The binder covered a mostly β-strand face of a lipoyl-binding domain-containing protein from Pseudomonadota, where hydrophobic and charged side chains lay beside an acidic loop.

Target: MSEIELRSDVTGSVWRVLLKEGDAVDEDQSLMILESMKMEIPLAASESGRIARILVQEGDAIREGQVVAVLEV

Starting nanobody: QLQLQESGPGLVKPSETLSLTCTVSGGSVSEYSYFWGWIRQPPGKGLEWIGHILQNVYTSYEPSLENRVTISVDTSKNQFSLKLSSVTAADTAVYYCARSKGRGYYDHRGQGTLVTVSS

Modelled complex:
């Protein structure tokens, strides 16, 4: 079983978290919505798997490249 | 080819609920990474964004309308809908359903349906 890191593509904040640790997730399914420059930016799973950890919460500041979740694939 | 078609009553009485359905063909309302939304154009005015929904659960609405608007998805019928409560004459407009790629612009839009609010 391998883990992969999901990283933010933007500097901004976490607007909504849509799924939780333990949830199954499909490739391309959004697990959270980020906000950058007042735009809603979905953050999607790069592969199907299970959400092992969510490392941020709604309202947190985030930076481009920051790991925000870990998937088990 | 993706197509969007609005349907619903063309006449709604004041204080009642405006209800429209968008039927999607040539694609799926369940596809990830697309917002499914509603916009309108009142007579003689520009386009106004009403709101949209992502993945059947995440909704975002125009702040001035959010207390009166519900957008939902019926995956079994490949449709999404608009309900706008407590309508007045100001809600008379051509209503369009649309798909967005998540940057607030539309890559497909229906032909529109006129809804008149009148006694």
């Amino acid at each position: 079983m391998s883990e992969i890191e999901l990283r933010s593509d933007v500097t901004g904040s976490v607007w909504r978290v849509l799924l939780k640790e333990g949830d199954a997730v499909d490739e391309d399914q959004s697990l959270m919505i980020l906000e950058s420059m007042k735009m809603e930016i979905p953050l999607a799973a790069s592969e199907s798997g299970r959400i092992a950890r969510i490392l941020v919460q709604e309202g947190d500041a985030i930076r481009e490249g920051q790991v925000v979740a870990v998937l088990e694939v | 080819q993706l197509q969007l078609q609005e349907s619903g009553p063309g006449l709604v009485k004041p204080s009642e609920t405006l209800s429209l359905t968008c039927t999607v063909s040539g694609g799926s309302v369940s596809e990830y990474s697309y917002f499914w939304g509603w916009i309108r154009q009142p007579p003689g005015k520009g386009l106004e964004w009403i709101g949209h929904i992502l993945q059947n659960v995440y909704t975002s609405y125009e702040p001035s309308l959010e207390n009166r608007v519900t957008i939902s998805v019926d995956t079994s019928k490949n449709q999404f809908s608009l309900k706008l409560s407590s309508v007045t004459a100001a809600d008379t407009a051509v209503y369009y359903c649309a798909r967005s790629k998540g940057r607030g612009y539309y890559d497909h839009r229906g032909q529109g349906t006129l809804v008149t609010v009148s006694s």

The covered strands carried target Trp15, Arg16, Leu18, Ile33, Glu40 and Pro42, and the loop ran from Asp26 to Ser30. Numbering is sequential along each chain and follows no antibody scheme. All structures, and all gains and losses in binding, were computed rather than measured. Each trial edited the best nanobody so far, called the template.

## Trial 1: Ser60→Tyr

Ser60→Tyr was made in CDR2, and the predicted outcome for binding was a large decline. The serine had hydrogen-bonded to target Glu40, whereas the variant could not be placed reliably. A rigid ring may have fitted poorly here.

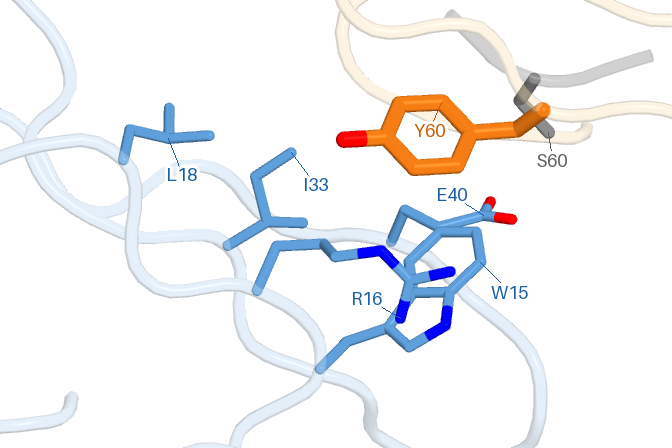
Ser60→Tyr, with the old side chain gray, the new one orange, and target Trp15, Arg16, Leu18, Ile33 and Glu40 blue. Only one of the repeated predictions is pictured each time, with dashes for its possible hydrogen bonds; the discussion ignores those that don't recur across predictions.

## Trial 2: Leu54→Thr

Leu54→Thr in CDR2 was predicted to strongly disfavor complex formation. Leucine had rested against target Pro42, and no dependable binding mode emerged with threonine. The shorter, more polar side chain probably covered this hydrophobic spot less well.

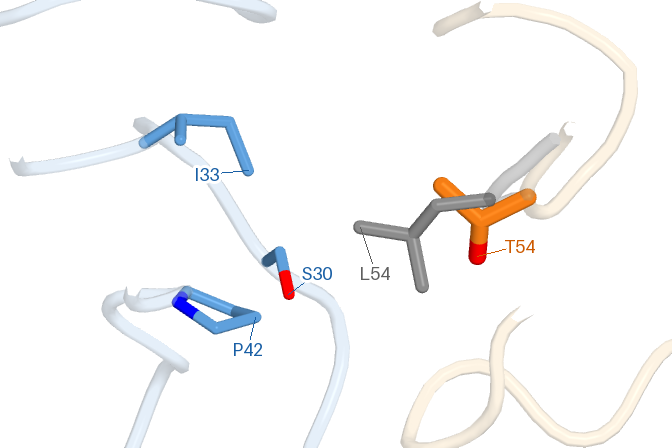
Leu54→Thr laid onto the template's pose, with target Ser30, Ile33 and Pro42.

## Trial 3: Tyr58→Phe

For the CDR2 variant Tyr58→Phe, the computed verdict was a severely impaired binder. Tyrosine had lain against target Trp15, Arg16, Leu18, Ile33 and Glu40, hydrogen-bonding to Trp15 and Glu40. Phenylalanine kept the ring, yet the complex became uncertain, suggesting that the hydroxyl helped anchor it.

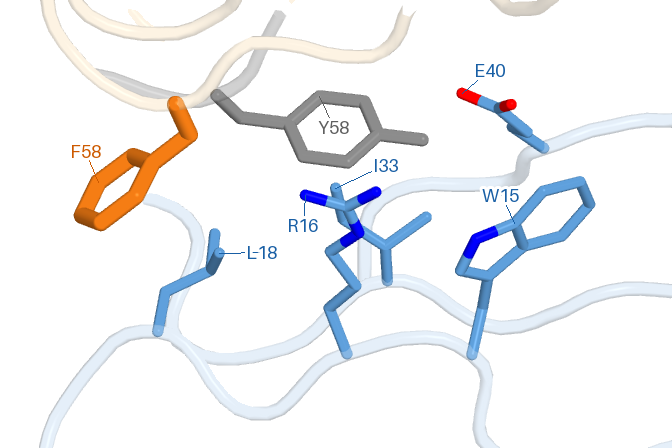
Tyr58→Phe with target Trp15, Arg16, Leu18, Ile33 and Glu40.

## Trial 4: Tyr58→Asp

Tyr58→Asp was evaluated and was expected to bind far more weakly than the template. No trustworthy arrangement was found. Aspartate removed the ring that had met target Trp15, Leu18 and Ile33, and its charge may also have repelled Glu40.

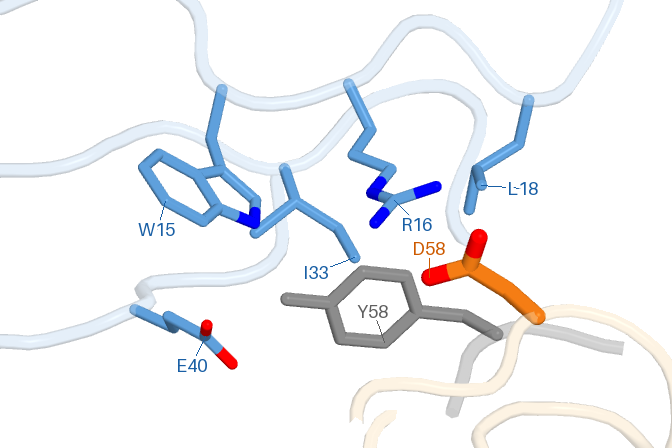
Tyr58→Asp with target Trp15, Arg16, Leu18, Ile33 and Glu40.

## Trial 5: Phe35→Tyr and Tyr58→Phe

Phe35→Tyr in CDR1, together with Tyr58→Phe, made predicted binding much worse. Binder Phe35 had touched target Pro42, but the variant's contacts could not be read with confidence. Tyr58→Phe had already been very damaging alone, so the pair said little about position 35.

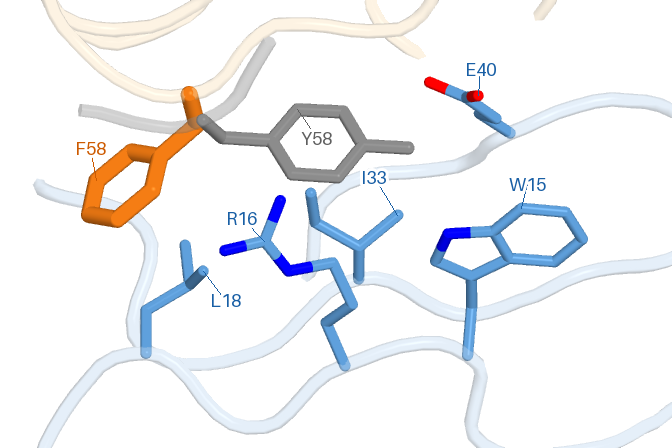
The Tyr58→Phe edit of the pair, with target Trp15, Arg16, Leu18, Ile33 and Glu40.

## Trial 6: Gln55→Glu

According to the structural model, Gln55→Glu in CDR2 increased binding. Glutamate kept glutamine's hydrogen bonds to the backbone and side chain of target Ser30. Its packing against target Gln29 dropped away, as did that of binder Leu54 against Pro42. A carboxylate may have accepted those bonds more strongly, though the contacts alone did not explain the gain. Glu55 entered the template.

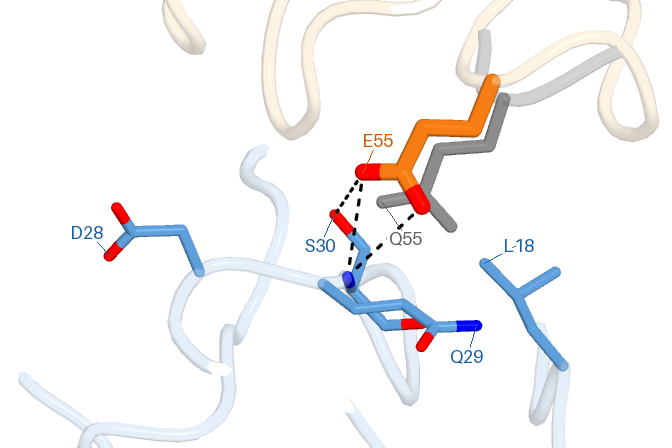
Gln55→Glu with target Leu18, Asp28, Gln29 and Ser30.

## Trial 7: Tyr32→Ser

Tyr32→Ser was introduced in CDR1, and computed binding declined steeply. Tyrosine had hydrogen-bonded to target Asp26 while lying along Asp26, Asp28 and Gln29. With serine the nanobody found no convincing position, perhaps because so small a residue could not span the loop.

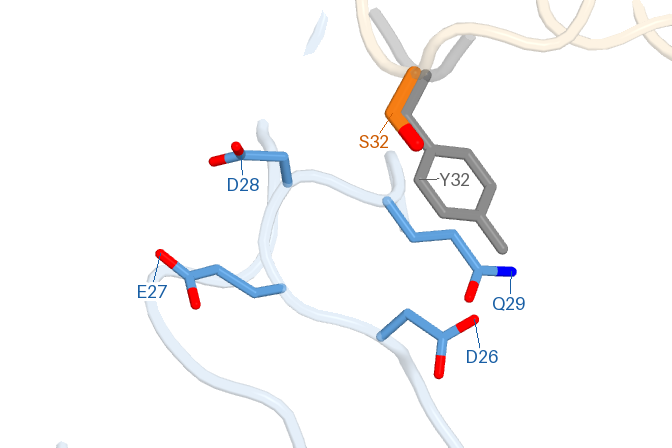
Tyr32→Ser with target Asp26, Glu27, Asp28 and Gln29.

## Trial 8: Tyr32→Leu and Ser60→Thr

Tyr32→Leu with Ser60→Thr was expected to disfavor the complex heavily. The old residues had hydrogen-bonded to target Asp26 and Glu40, respectively, and the new geometry was unreliable. Leucine has no side-chain donor and threonine adds a branch, but neither edit could be blamed separately.

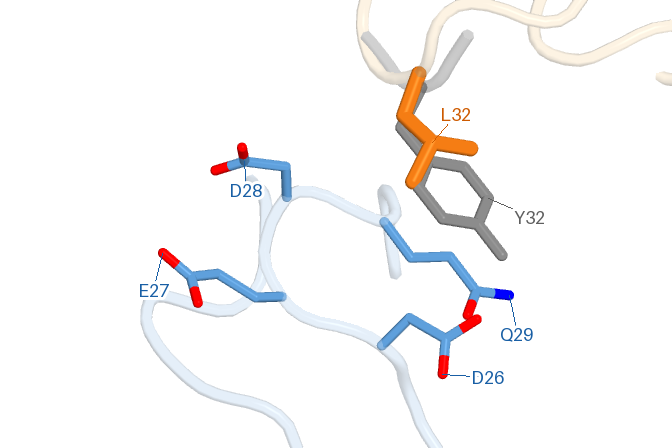
The Tyr32→Leu edit of the pair, with target Asp26, Glu27, Asp28 and Gln29.

## Trial 9: Tyr32→His

The predicted verdict on Tyr32→His was an improved binder. Like tyrosine, histidine hydrogen-bonded to target Asp26 and lay along Asp26, Asp28 and Gln29. An aromatic ring bearing a donor seemed to suit this acidic loop, although the matching contacts left histidine's advantage unexplained. His32 was carried forward.

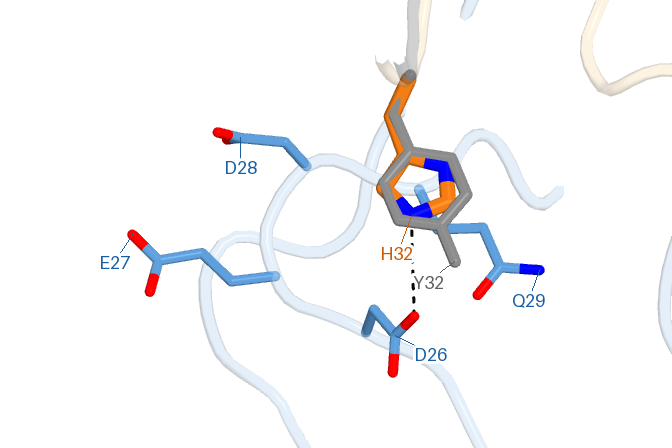
Tyr32→His with target Asp26, Glu27, Asp28 and Gln29.

## Trial 10: His52→Asn and Ser60→Asn

Evaluated together, His52→Asn and Ser60→Asn in CDR2 gave far weaker modelled binding than the template. Binder His52 had hydrogen-bonded to target Glu40, which Ser60 by now only grazed. The variant's placement was unresolved. Asparagine may have been too short to replace histidine, but the two effects were not separated.

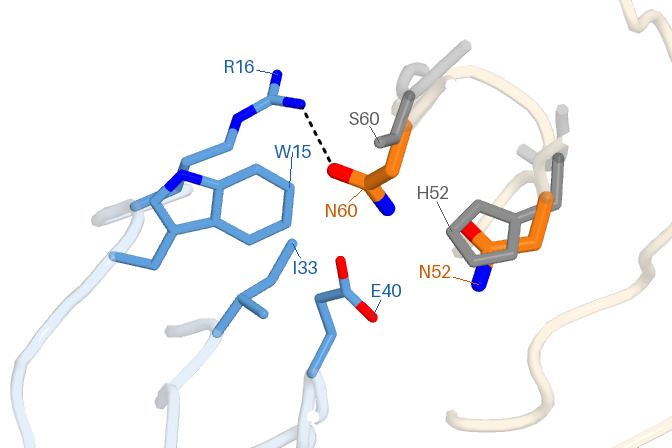
His52→Asn and Ser60→Asn with target Trp15, Arg16, Ile33 and Glu40.

## Trial 11: Ser60→Arg

Ser60→Arg made the nanobody a much better predicted binder. Where serine had scarcely reached target Glu40, arginine formed salt bridges with Glu35 and Glu40 and leaned on Trp15. Binder Phe35 also gained contact with Glu40. A flexible, positively charged side chain apparently suited this acidic patch as the bulky, neutral tyrosine had not. Arg60 joined the template.

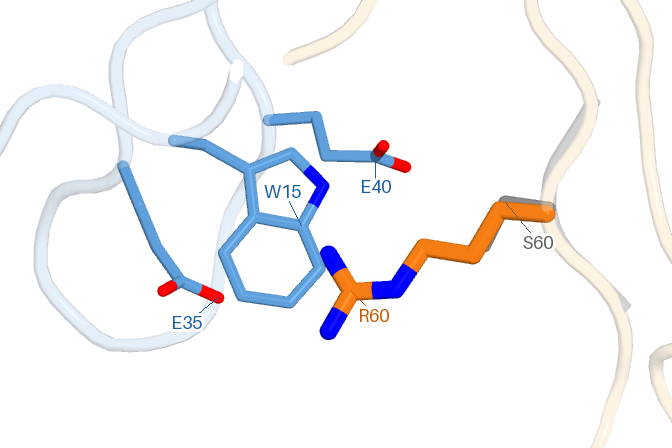
Ser60→Arg with target Trp15, Glu35 and Glu40.

## Trial 12: His32→Gln and Tyr58→Gln

In the model, His32→Gln with Tyr58→Gln sharply decreased binding. No credible complex emerged. Glutamine can form hydrogen bonds, but it probably could not replace ring packing along the target's Asp26 loop or against Trp15, Leu18 and Ile33. Each edit's share remained unknown.

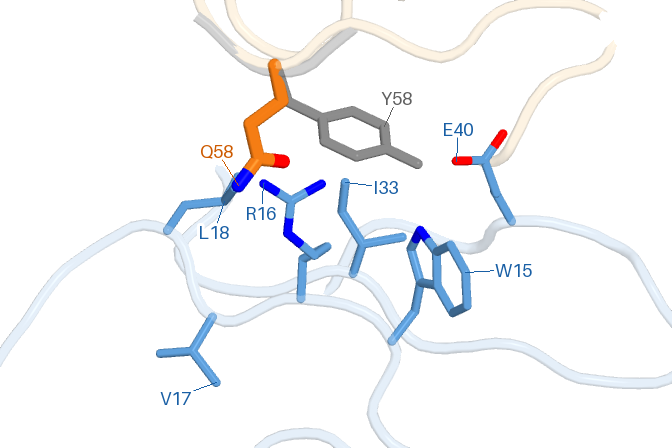
Tyr58→Gln laid onto the template's pose, with target Trp15, Arg16, Val17, Leu18, Ile33 and Glu40.

## Trial 13: Ser33→Gly and Phe35→Tyr

Ser33→Gly and Phe35→Tyr were made in CDR1, and the predicted outcome was an improvement. Glycine gave up serine's hydrogen bonds to target Ser30 and the Asp28 backbone. Tyrosine kept phenylalanine's packing against Glu40 and Pro42 and added a hydrogen bond to Glu40. Elsewhere, binder Arg103 gained a salt bridge to target Asp9, while Arg60 lost its packing against Glu40. The new polar contacts may have outweighed the losses, but neither edit was tested alone. Both were kept.

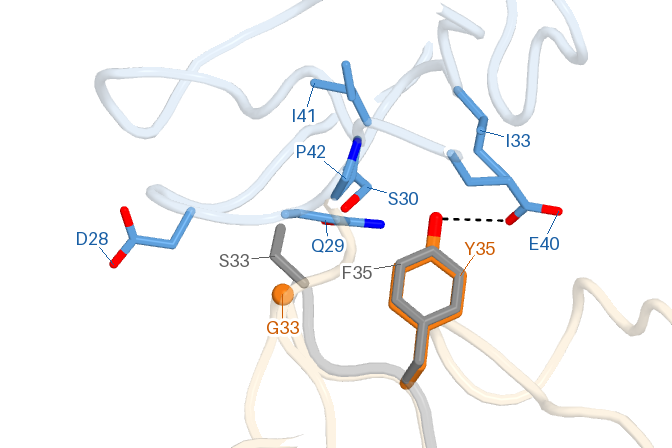
Ser33→Gly and Phe35→Tyr with target Asp28, Ser30, Glu40 and Pro42.

## Trial 14: Tyr58→Asn

Tyr58→Asn was computed to greatly disfavor complex formation. Asparagine still touched target Leu18 and Ile33 but lost Trp15, Arg16 and Glu40. Binder Arg103 also lost its Asp9 salt bridge, its backbone hydrogen bond to Glu40 and its packing against Ile41. Despite added packing by binder Leu54 and Arg60, the disturbance seemed to spread into CDR3.

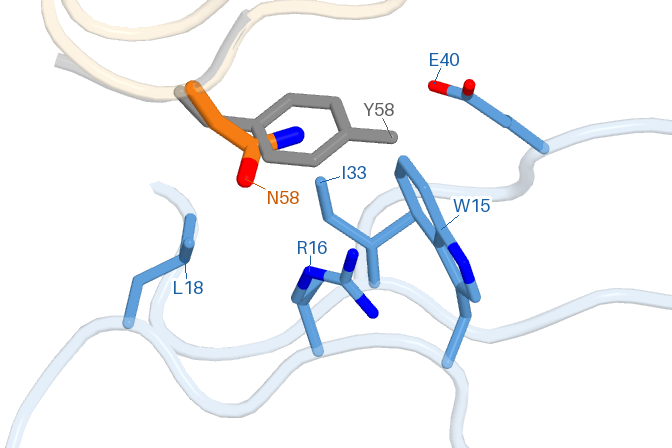
Tyr58→Asn with target Trp15, Arg16, Leu18, Ile33 and Glu40.

## Trial 15: Gly102→Asp

For Gly102→Asp in CDR3, the modelled verdict was a greatly impaired binder. Glycine had brushed target Glu40 and Pro42, and aspartate made no lasting contact. Binder His52 lost its hydrogen bond to Glu40, and Tyr35 its packing there, although Arg60 gained some. Binder Leu54 shifted from Ile33 to Pro42. Extra bulk and negative charge near Glu40 plausibly unsettled these neighbors.

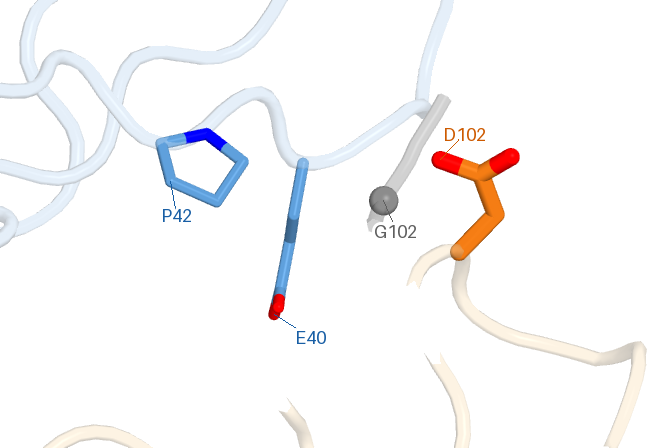
Gly102→Asp with target Glu40 and Pro42.

## Trial 16: Tyr58→His

On evaluation, Tyr58→His was predicted to bind more weakly than the template. Of tyrosine's target partners, histidine kept only Leu18, while binder Arg60 regained packing against Glu40. The smaller ring probably could not reach Trp15 and Glu40 to form hydrogen bonds. The contacts did not explain why this decline was milder than the others at position 58.

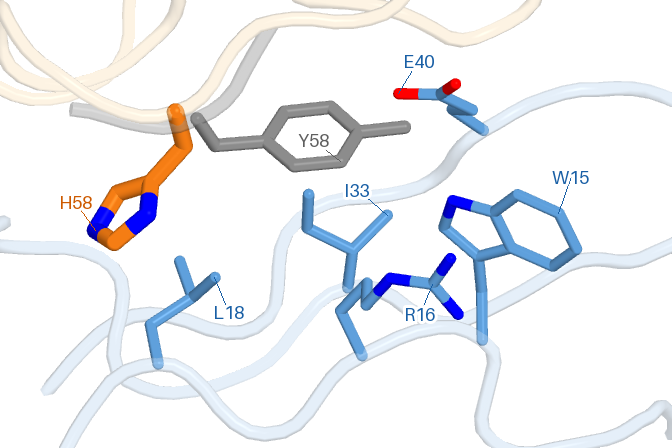
Tyr58→His with target Trp15, Arg16, Leu18, Ile33 and Glu40.

## What the predictions favored

The best design was the template from trial 13, carrying Tyr32→His, Ser33→Gly, Phe35→Tyr, Gln55→Glu and Ser60→Arg. Its predicted binding was far better than that of the starting nanobody, and its interface was modelled with confidence.

Final nanobody: QLQLQESGPGLVKPSETLSLTCTVSGGSVSEHGYYWGWIRQPPGKGLEWIGHILENVYTRYEPSLENRVTISVDTSKNQFSLKLSSVTAADTAVYYCARSKGRGYYDHRGQGTLVTVSS

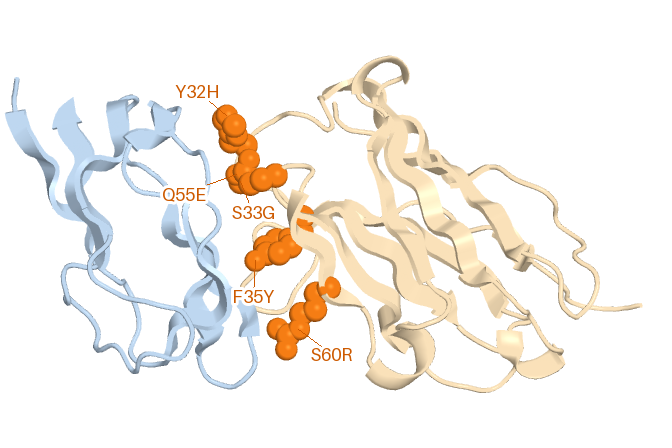
The final complex, with the target pale blue, the binder pale orange and the side chains that differ from the start as orange spheres.

The predictions favored a binder that surrounded target Glu40 with polar partners: hydrogen bonds from Tyr35, His52, Tyr58 and the Arg103 backbone, and a long, positive side chain at position 60 that also reached Glu35. Position 58 appeared to need both the ring and the hydroxyl of tyrosine. Along the target's acidic loop, the preference was for a hydrogen-bonding ring at binder position 32, best as histidine, and glutamate at 55 facing Ser30. Binder Leu54 supplied hydrophobic contact with Ile33, and Arg103 paired with Asp9.

The predictions argued against replacing Tyr58, losing the ring at 32, or placing threonine at 54, tyrosine at 60 or an acidic side chain at 102, close to target Glu40.